# An antibody Fv against an SCP2 domain

A helical threonine sat at the centre of the binding site on this SCP2 domain-containing protein from Actinomycetota, within reach of both chains of the antibody Fv. The structures and binding outcomes described here all came from computational prediction, and none was measured.

Target: MRYLSPDWIEEVGRLVSADLDLQALGALHRIGITQVITESPDGTVTYHLQSGNGRVAFGPGPAGPEDVRLEQEWFSAVDVATGEITAEDAFITGCIRLSGNAPLLLECQAVLAALDPIFTAVADRTDYRK

Starting Fv: VH: QVQLQESGPGLVKPSETLSLTCTVSGFSVDEQPAHWVRQAPGKGLEWLGVINKEGLSFYNTPFTSRLTISVDTSKNQFSLKLSSVTAADTAVYYCARFYDPAFDHWGQGTLVTVSS VL: EIVLTQSPDFQSVTPKEKVTITCRASQSVSRRLHWYQQKPDQSPKLLIKHADMLLSGIPSRFSGSGSGTDFTLTINSLEAEDAATYYCQQHYGKYSTFGQGTKLEIK

Antibody residues carry H: or L: for the heavy or light chain, and target residues have no prefix. Numbering runs sequentially along each chain and follows no antibody scheme.

That threonine, T93, began with hydrogen bonds to L:H91 and, through its backbone, to H:H35. The heavy chain covered the neighbouring I92, G94 and C95, while the light chain faced F75 and an acidic rim of E39, E73, D79, E84 and D89. The starting Fv was the first lead, and each design was built on the current lead and compared with it.

## Design 1

H:F58→Y added a hydroxyl to a CDR-H2 ring that lay against D89, I92 and T93. The mutation was predicted to improve binding, and this design became the current lead. The tyrosine kept that packing and formed a hydrogen bond to D89, the likely source of the gain.

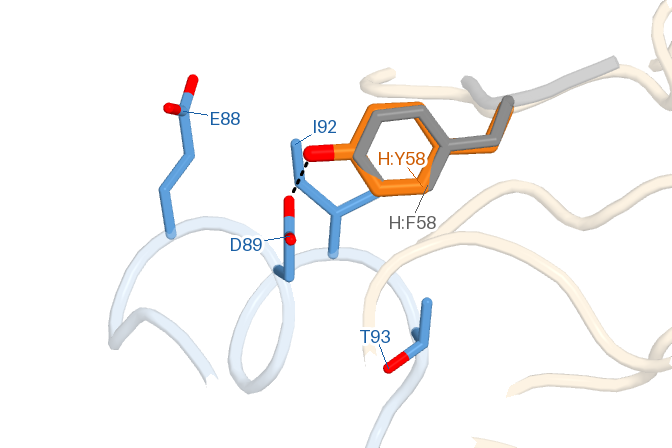
H:F58→Y beside D89, I92 and T93, with the old side chain in gray, the new one in orange and target residues in blue. Dashes in these pictures mark polar contacts in a single prediction; only those that persist from model to model count as bonds in the text.

## Design 2

L:R32→K + L:G93→D changed an arginine salt-bridged to D79 and a glycine that only grazed I85, D89 and T93. The modelled interaction was essentially unchanged, so the current lead stayed. Lysine preserved the salt bridge. The aspartate leaned on I85 but also approached D89, so added packing may have been offset by charge repulsion.

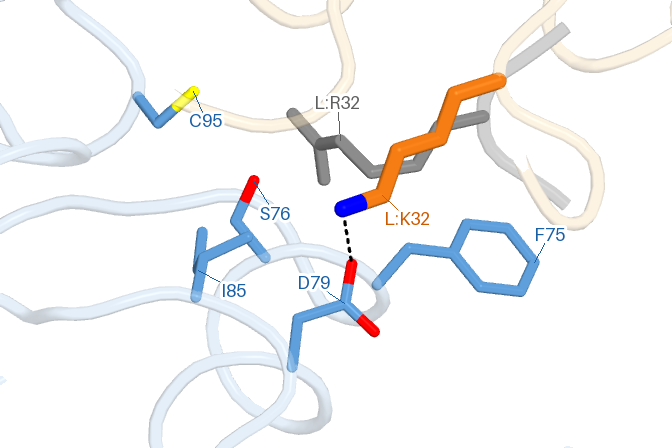
L:R32→K with target residues F75, D79 and I85.

## Design 3

In H:E54→A + H:F98→Y + L:S30→R + L:R32→K, the old glutamate had touched F91 and the phenylalanine had covered T93, G94 and C95. The serine had no consistent partner, and the arginine paired with D79. The design was expected to be a weaker binder and was dropped. L:R30 gained salt bridges to D79 and E84, and L:K32 still held D79, but H:A54 lost F91 and H:Y98 lost T93. The missing packing may have outweighed the new ion pairs, though no single mutation could be blamed.

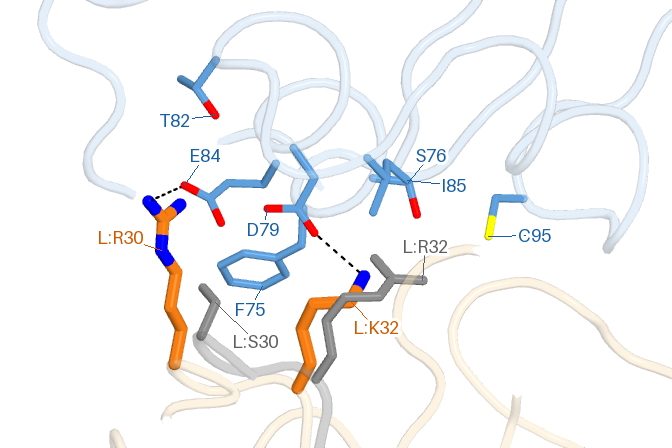
L:R32→K + L:S30→R near D79, E84 and I85.

## Design 4

H:Q32→Y + H:F98→L replaced a CDR-H1 glutamine resting on R97 and the CDR-H3 ring over T93, G94 and C95. The modelled interaction got stronger, and both mutations were carried forward. H:Y32 lay against R97, and H:L98 retained G94 and C95. Nearby, H:Y99 gained a hydrogen bond to E39, although H:D100 also neared that acid and L:H50 lost its hydrogen bond to E73. An aromatic face suits arginine, and leucine may have fitted the centre more easily, but their contributions were not separated.

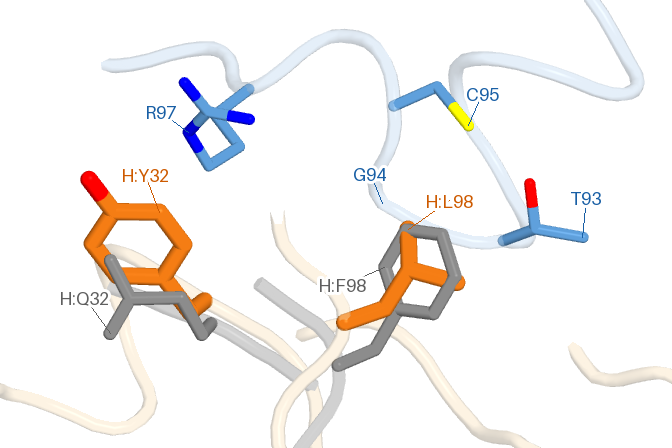
H:F98→L + H:Q32→Y with T93, G94, C95 and R97.

## Design 5

H:D30→K + H:E54→V + L:R32→Y + L:Y92→N involved both chains. H:D30 had no regular contact and H:E54 just brushed A102, whereas L:R32 paired with D79 and touched I85, and L:Y92 hydrogen-bonded to E84. The set was predicted to impair binding severely and was discarded. The complex could not be modelled reliably, leaving no new contacts to read. Removing the light chain's partners for D79 and E84 together was one plausible cause.

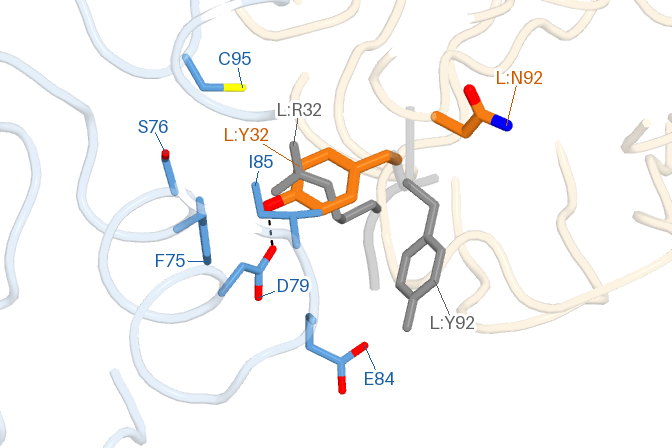
L:R32→Y + L:Y92→N shown with D79, E84 and I85.

## Design 6

Next came H:E31→Q + H:N52→W + H:Y58→K + L:S30→I. H:N52 had rested on I92 and H:Y58 had spanned D89, I92 and T93, while H:E31 and L:S30 only skimmed R97 and E84, respectively. This design was far inferior by the score, and the current lead stood. H:W52 lay on G94 and R97 instead of I92, H:K58 kept only I92, and H:K53 lost its hydrogen bond to the backbone of target residue L98. H:Q31 did hydrogen-bond to E71, and H:I30 met E84, but the disturbance in CDR-H2 probably mattered more.

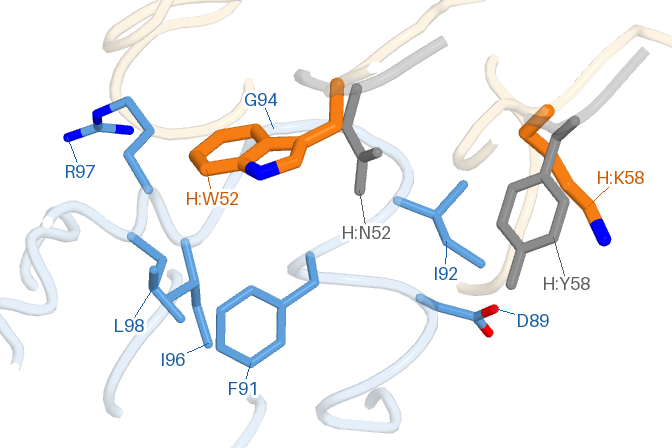
H:N52→W + H:Y58→K among D89, I92, G94 and R97.

## Design 7

H:P33→A + H:Y58→F trimmed a proline sitting on G94 and removed the hydroxyl bonded to D89. Predicted binding stayed about level, and neither mutation was adopted. The alanine made only glancing contact with T93 and G94, while the phenylalanine kept the ring's packing. Elsewhere, L:K49 gained a salt bridge to E73 and H:D100 a hydrogen bond to its backbone. Those shifts may have compensated, and the hydroxyl appeared dispensable in this setting.

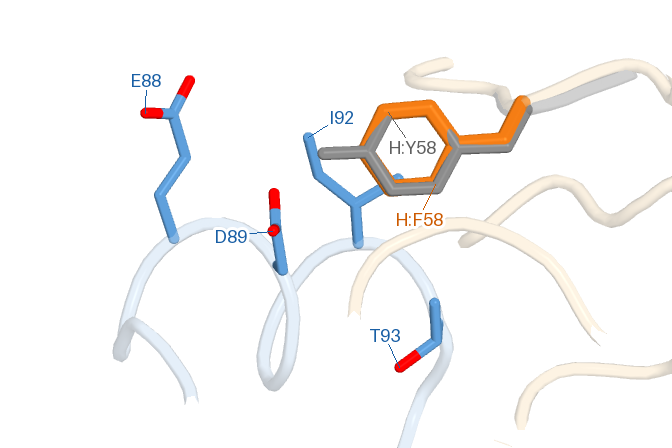
H:Y58→F next to D89, I92 and T93.

## Design 8

H:N52→G + H:L56→V + H:Y58→F + H:L98→V made each side chain smaller. H:N52 and H:L56 had touched I92, H:Y58 had hydrogen-bonded to D89, and H:L98 had covered G94 and C95. The result was expected to be a much weaker binder and was set aside. No dependable binding geometry emerged. Thinning the cover over I92 to C95, perhaps with a loop loosened by glycine, could have accounted for the loss.

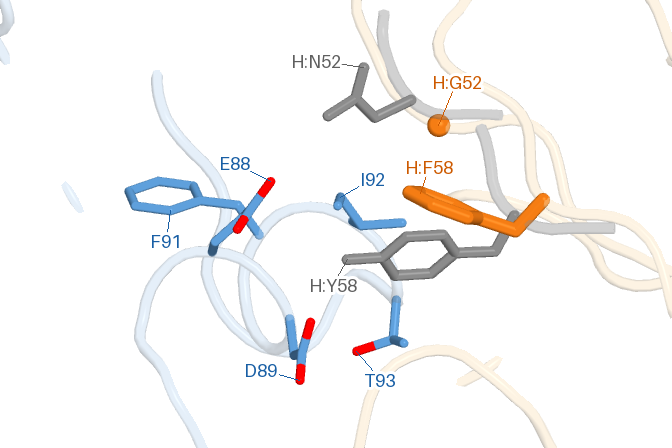
H:Y58→F + H:N52→G with D89, F91, I92 and T93.

## Design 9

H:N52→I exchanged the small polar amide against I92 for a branched hydrocarbon. The modelled interaction got much weaker, and the asparagine was retained. The isoleucine settled on T93 and G94, H:P33 lost G94, and H:H35 lost both its packing and its hydrogen bond to T93. New hydrogen bonds to R97, I92 and T38 did not make up for this. The branched side chain apparently pushed the central contacts out of register, a reminder that a hydrophobic neighbour does not always call for a hydrophobic partner.

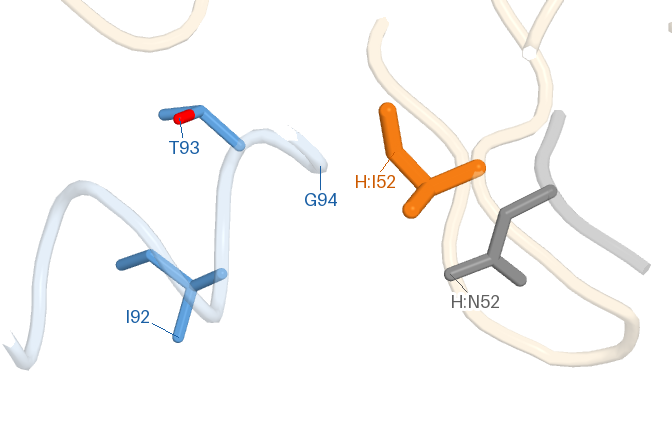
H:N52→I near I92, T93 and G94, with the old binder superimposed on the new pose.

## Design 10

H:D100→H replaced a CDR-H3 aspartate that touched E73 and F75 and sat close to the negative charges of E39 and E73. It was predicted to impair binding and was not kept. The histidine contacted Q72 and E73 and hydrogen-bonded to the E73 backbone, while H:Y99 lost its bond to E39. Removing a like charge would ordinarily help, and the contacts did not clearly explain the result.

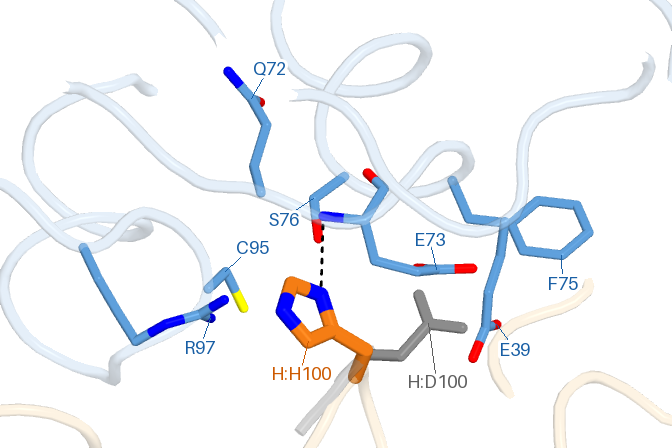
H:D100→H beside E39, Q72, E73 and F75.

## Design 11

H:Y99→N shortened the adjacent tyrosine, which hydrogen-bonded to E39 and lay on E73. The design was comparable by the score, leaving the current lead in place. The asparagine found no lasting partner, but H:D100 moved clear of E39, bonded to the E73 backbone and touched C95. This edge of CDR-H3 seemed able to trade one set of contacts for another.

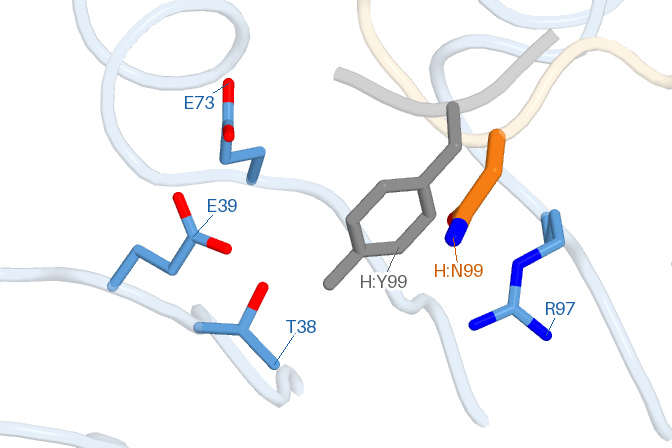
H:Y99→N with T38, E39, E73 and R97.

## Design 12

H:L56→W + H:Y58→L altered the leucine on I92 and the tyrosine across D89, I92 and T93. This design was expected to be a weaker binder and went no further. The tryptophan scarcely reached I92, and H:L58 touched I92 alone. H:V50 also came off T93, H:N52 came off I92, and L:H91 lost its hydrogen bond to T93. An aromatic ring at H:56 apparently could not stand in for one at H:58.

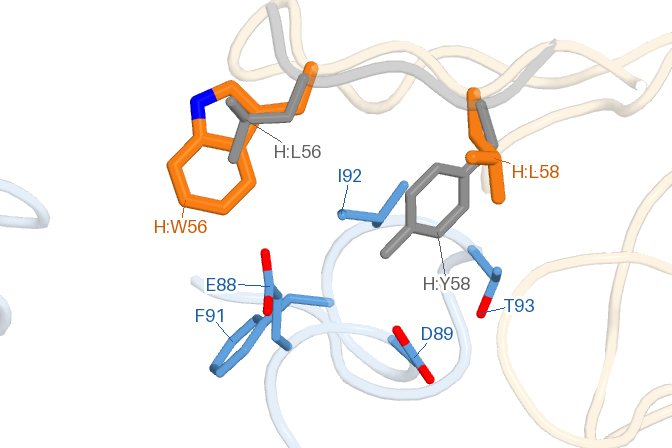
H:Y58→L + H:L56→W around D89, I92 and T93.

## Design 13

H:E31→R + L:G93→A changed two residues with only marginal contacts, the glutamate with R97 and the glycine with D89 and T93. Binding was predicted to remain much the same, so the current lead held. H:R31 formed a salt bridge with E71, the alanine stayed marginal, and L:H91 lost its hydrogen bond to T93. Gain and loss may have cancelled, or an ion pair at the periphery may simply have been worth little.

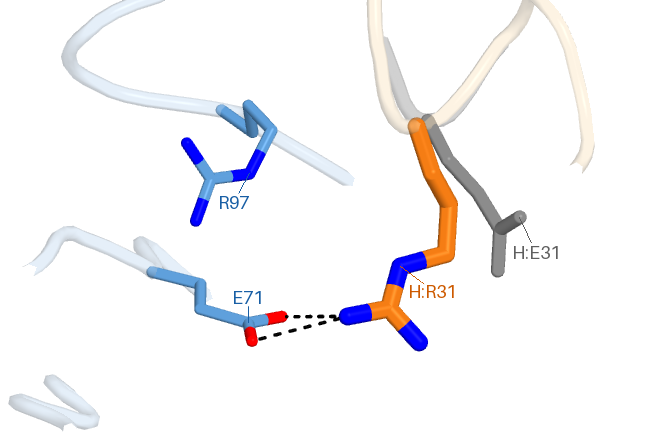
H:E31→R with E71 and R97.

## Design 14

H:H35→S replaced the histidine that pressed against T93 and hydrogen-bonded to its backbone. The modelled interaction got weaker, and the histidine stayed. Serine made no stable contact, and H:V50 also lost T93, although H:L98 now touched it. The likely trouble was reach, since serine can donate a hydrogen bond but is much shorter than histidine.

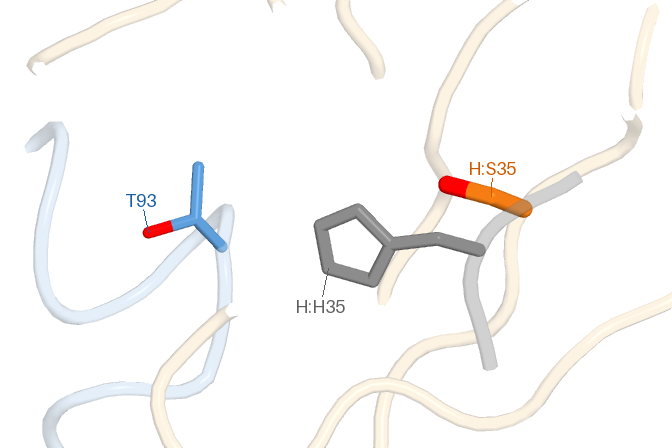
H:H35→S opposite T93.

## Design 15

In H:E54→Y + H:Y58→F + H:P101→G + L:M53→V, the old glutamate and proline had only brushed A102 and C95, respectively. H:Y58 had hydrogen-bonded to D89, and the methionine had rested on F75. The design was superior by the score and became the current lead. H:Y54 now packed against A102, H:F58 and L:V53 preserved their positions' packing, and H:G101 remained marginal. H:L98 gained T93, and L:K94 formed a salt bridge with D89. The added packing and a new partner for D89 plausibly helped, but no mutation could be credited alone.

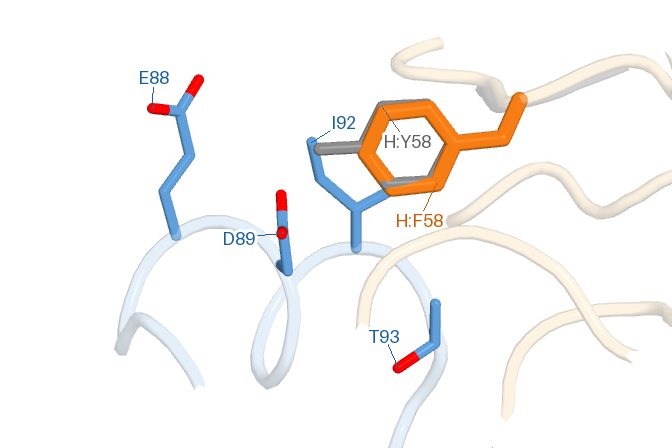
H:Y58→F alongside E88, D89, I92 and T93.

## The best design

Design 15 was the best overall and was predicted to bind far better than the starting Fv. It carried H:Q32→Y + H:E54→Y + H:F98→L + H:P101→G + L:M53→V, with H:58 back at its original phenylalanine, and its interface was modelled with confidence.

Final Fv: VH: QVQLQESGPGLVKPSETLSLTCTVSGFSVDEYPAHWVRQAPGKGLEWLGVINKYGLSFYNTPFTSRLTISVDTSKNQFSLKLSSVTAADTAVYYCARLYDGAFDHWGQGTLVTVSS VL: EIVLTQSPDFQSVTPKEKVTITCRASQSVSRRLHWYQQKPDQSPKLLIKHADVLLSGIPSRFSGSGSGTDFTLTINSLEAEDAATYYCQQHYGKYSTFGQGTKLEIK

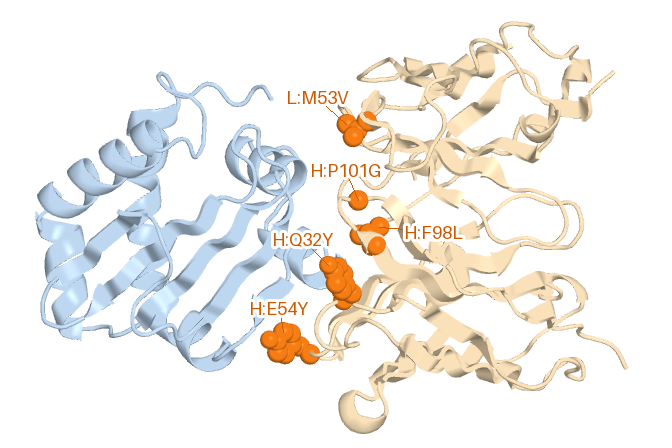
The whole final complex, with the target in pale blue, the binder in pale orange and side chains that differ from the start as orange spheres.

## What this target wants from a binder

The predictions favored a close fit around I92, T93 and G94. That meant histidines at H:35 and L:91 hydrogen-bonding to T93, asparagine at H:52 and leucine at H:56 against I92, and an aromatic ring at H:58. Tyrosine helped there as a single mutation, but phenylalanine served in the best design, where L:K94 engaged D89. Leucine at H:98, tyrosine at H:32 against R97 and tyrosine at H:54 against A102 were favored too, though only tested in combinations.

Along the acidic rim, the favored design placed positive charges at L:32, L:49 and L:94, opposite D79, E39 and D89, and offered L:Y92 to E84. Charge matching alone was a poor guide, because designs with new arginines at L:30 or H:31 brought no predicted gain, and aspartate was preferred to histidine at H:100.

The clearest things to avoid were isoleucine at H:52 and a short side chain at H:35. The predictions also went against combinations that otherwise replaced H:N52, removed the ring at H:58, or took away the partners of D79 and E84 together. They favored extending the interface at its edges while leaving the contacts around T93 in place.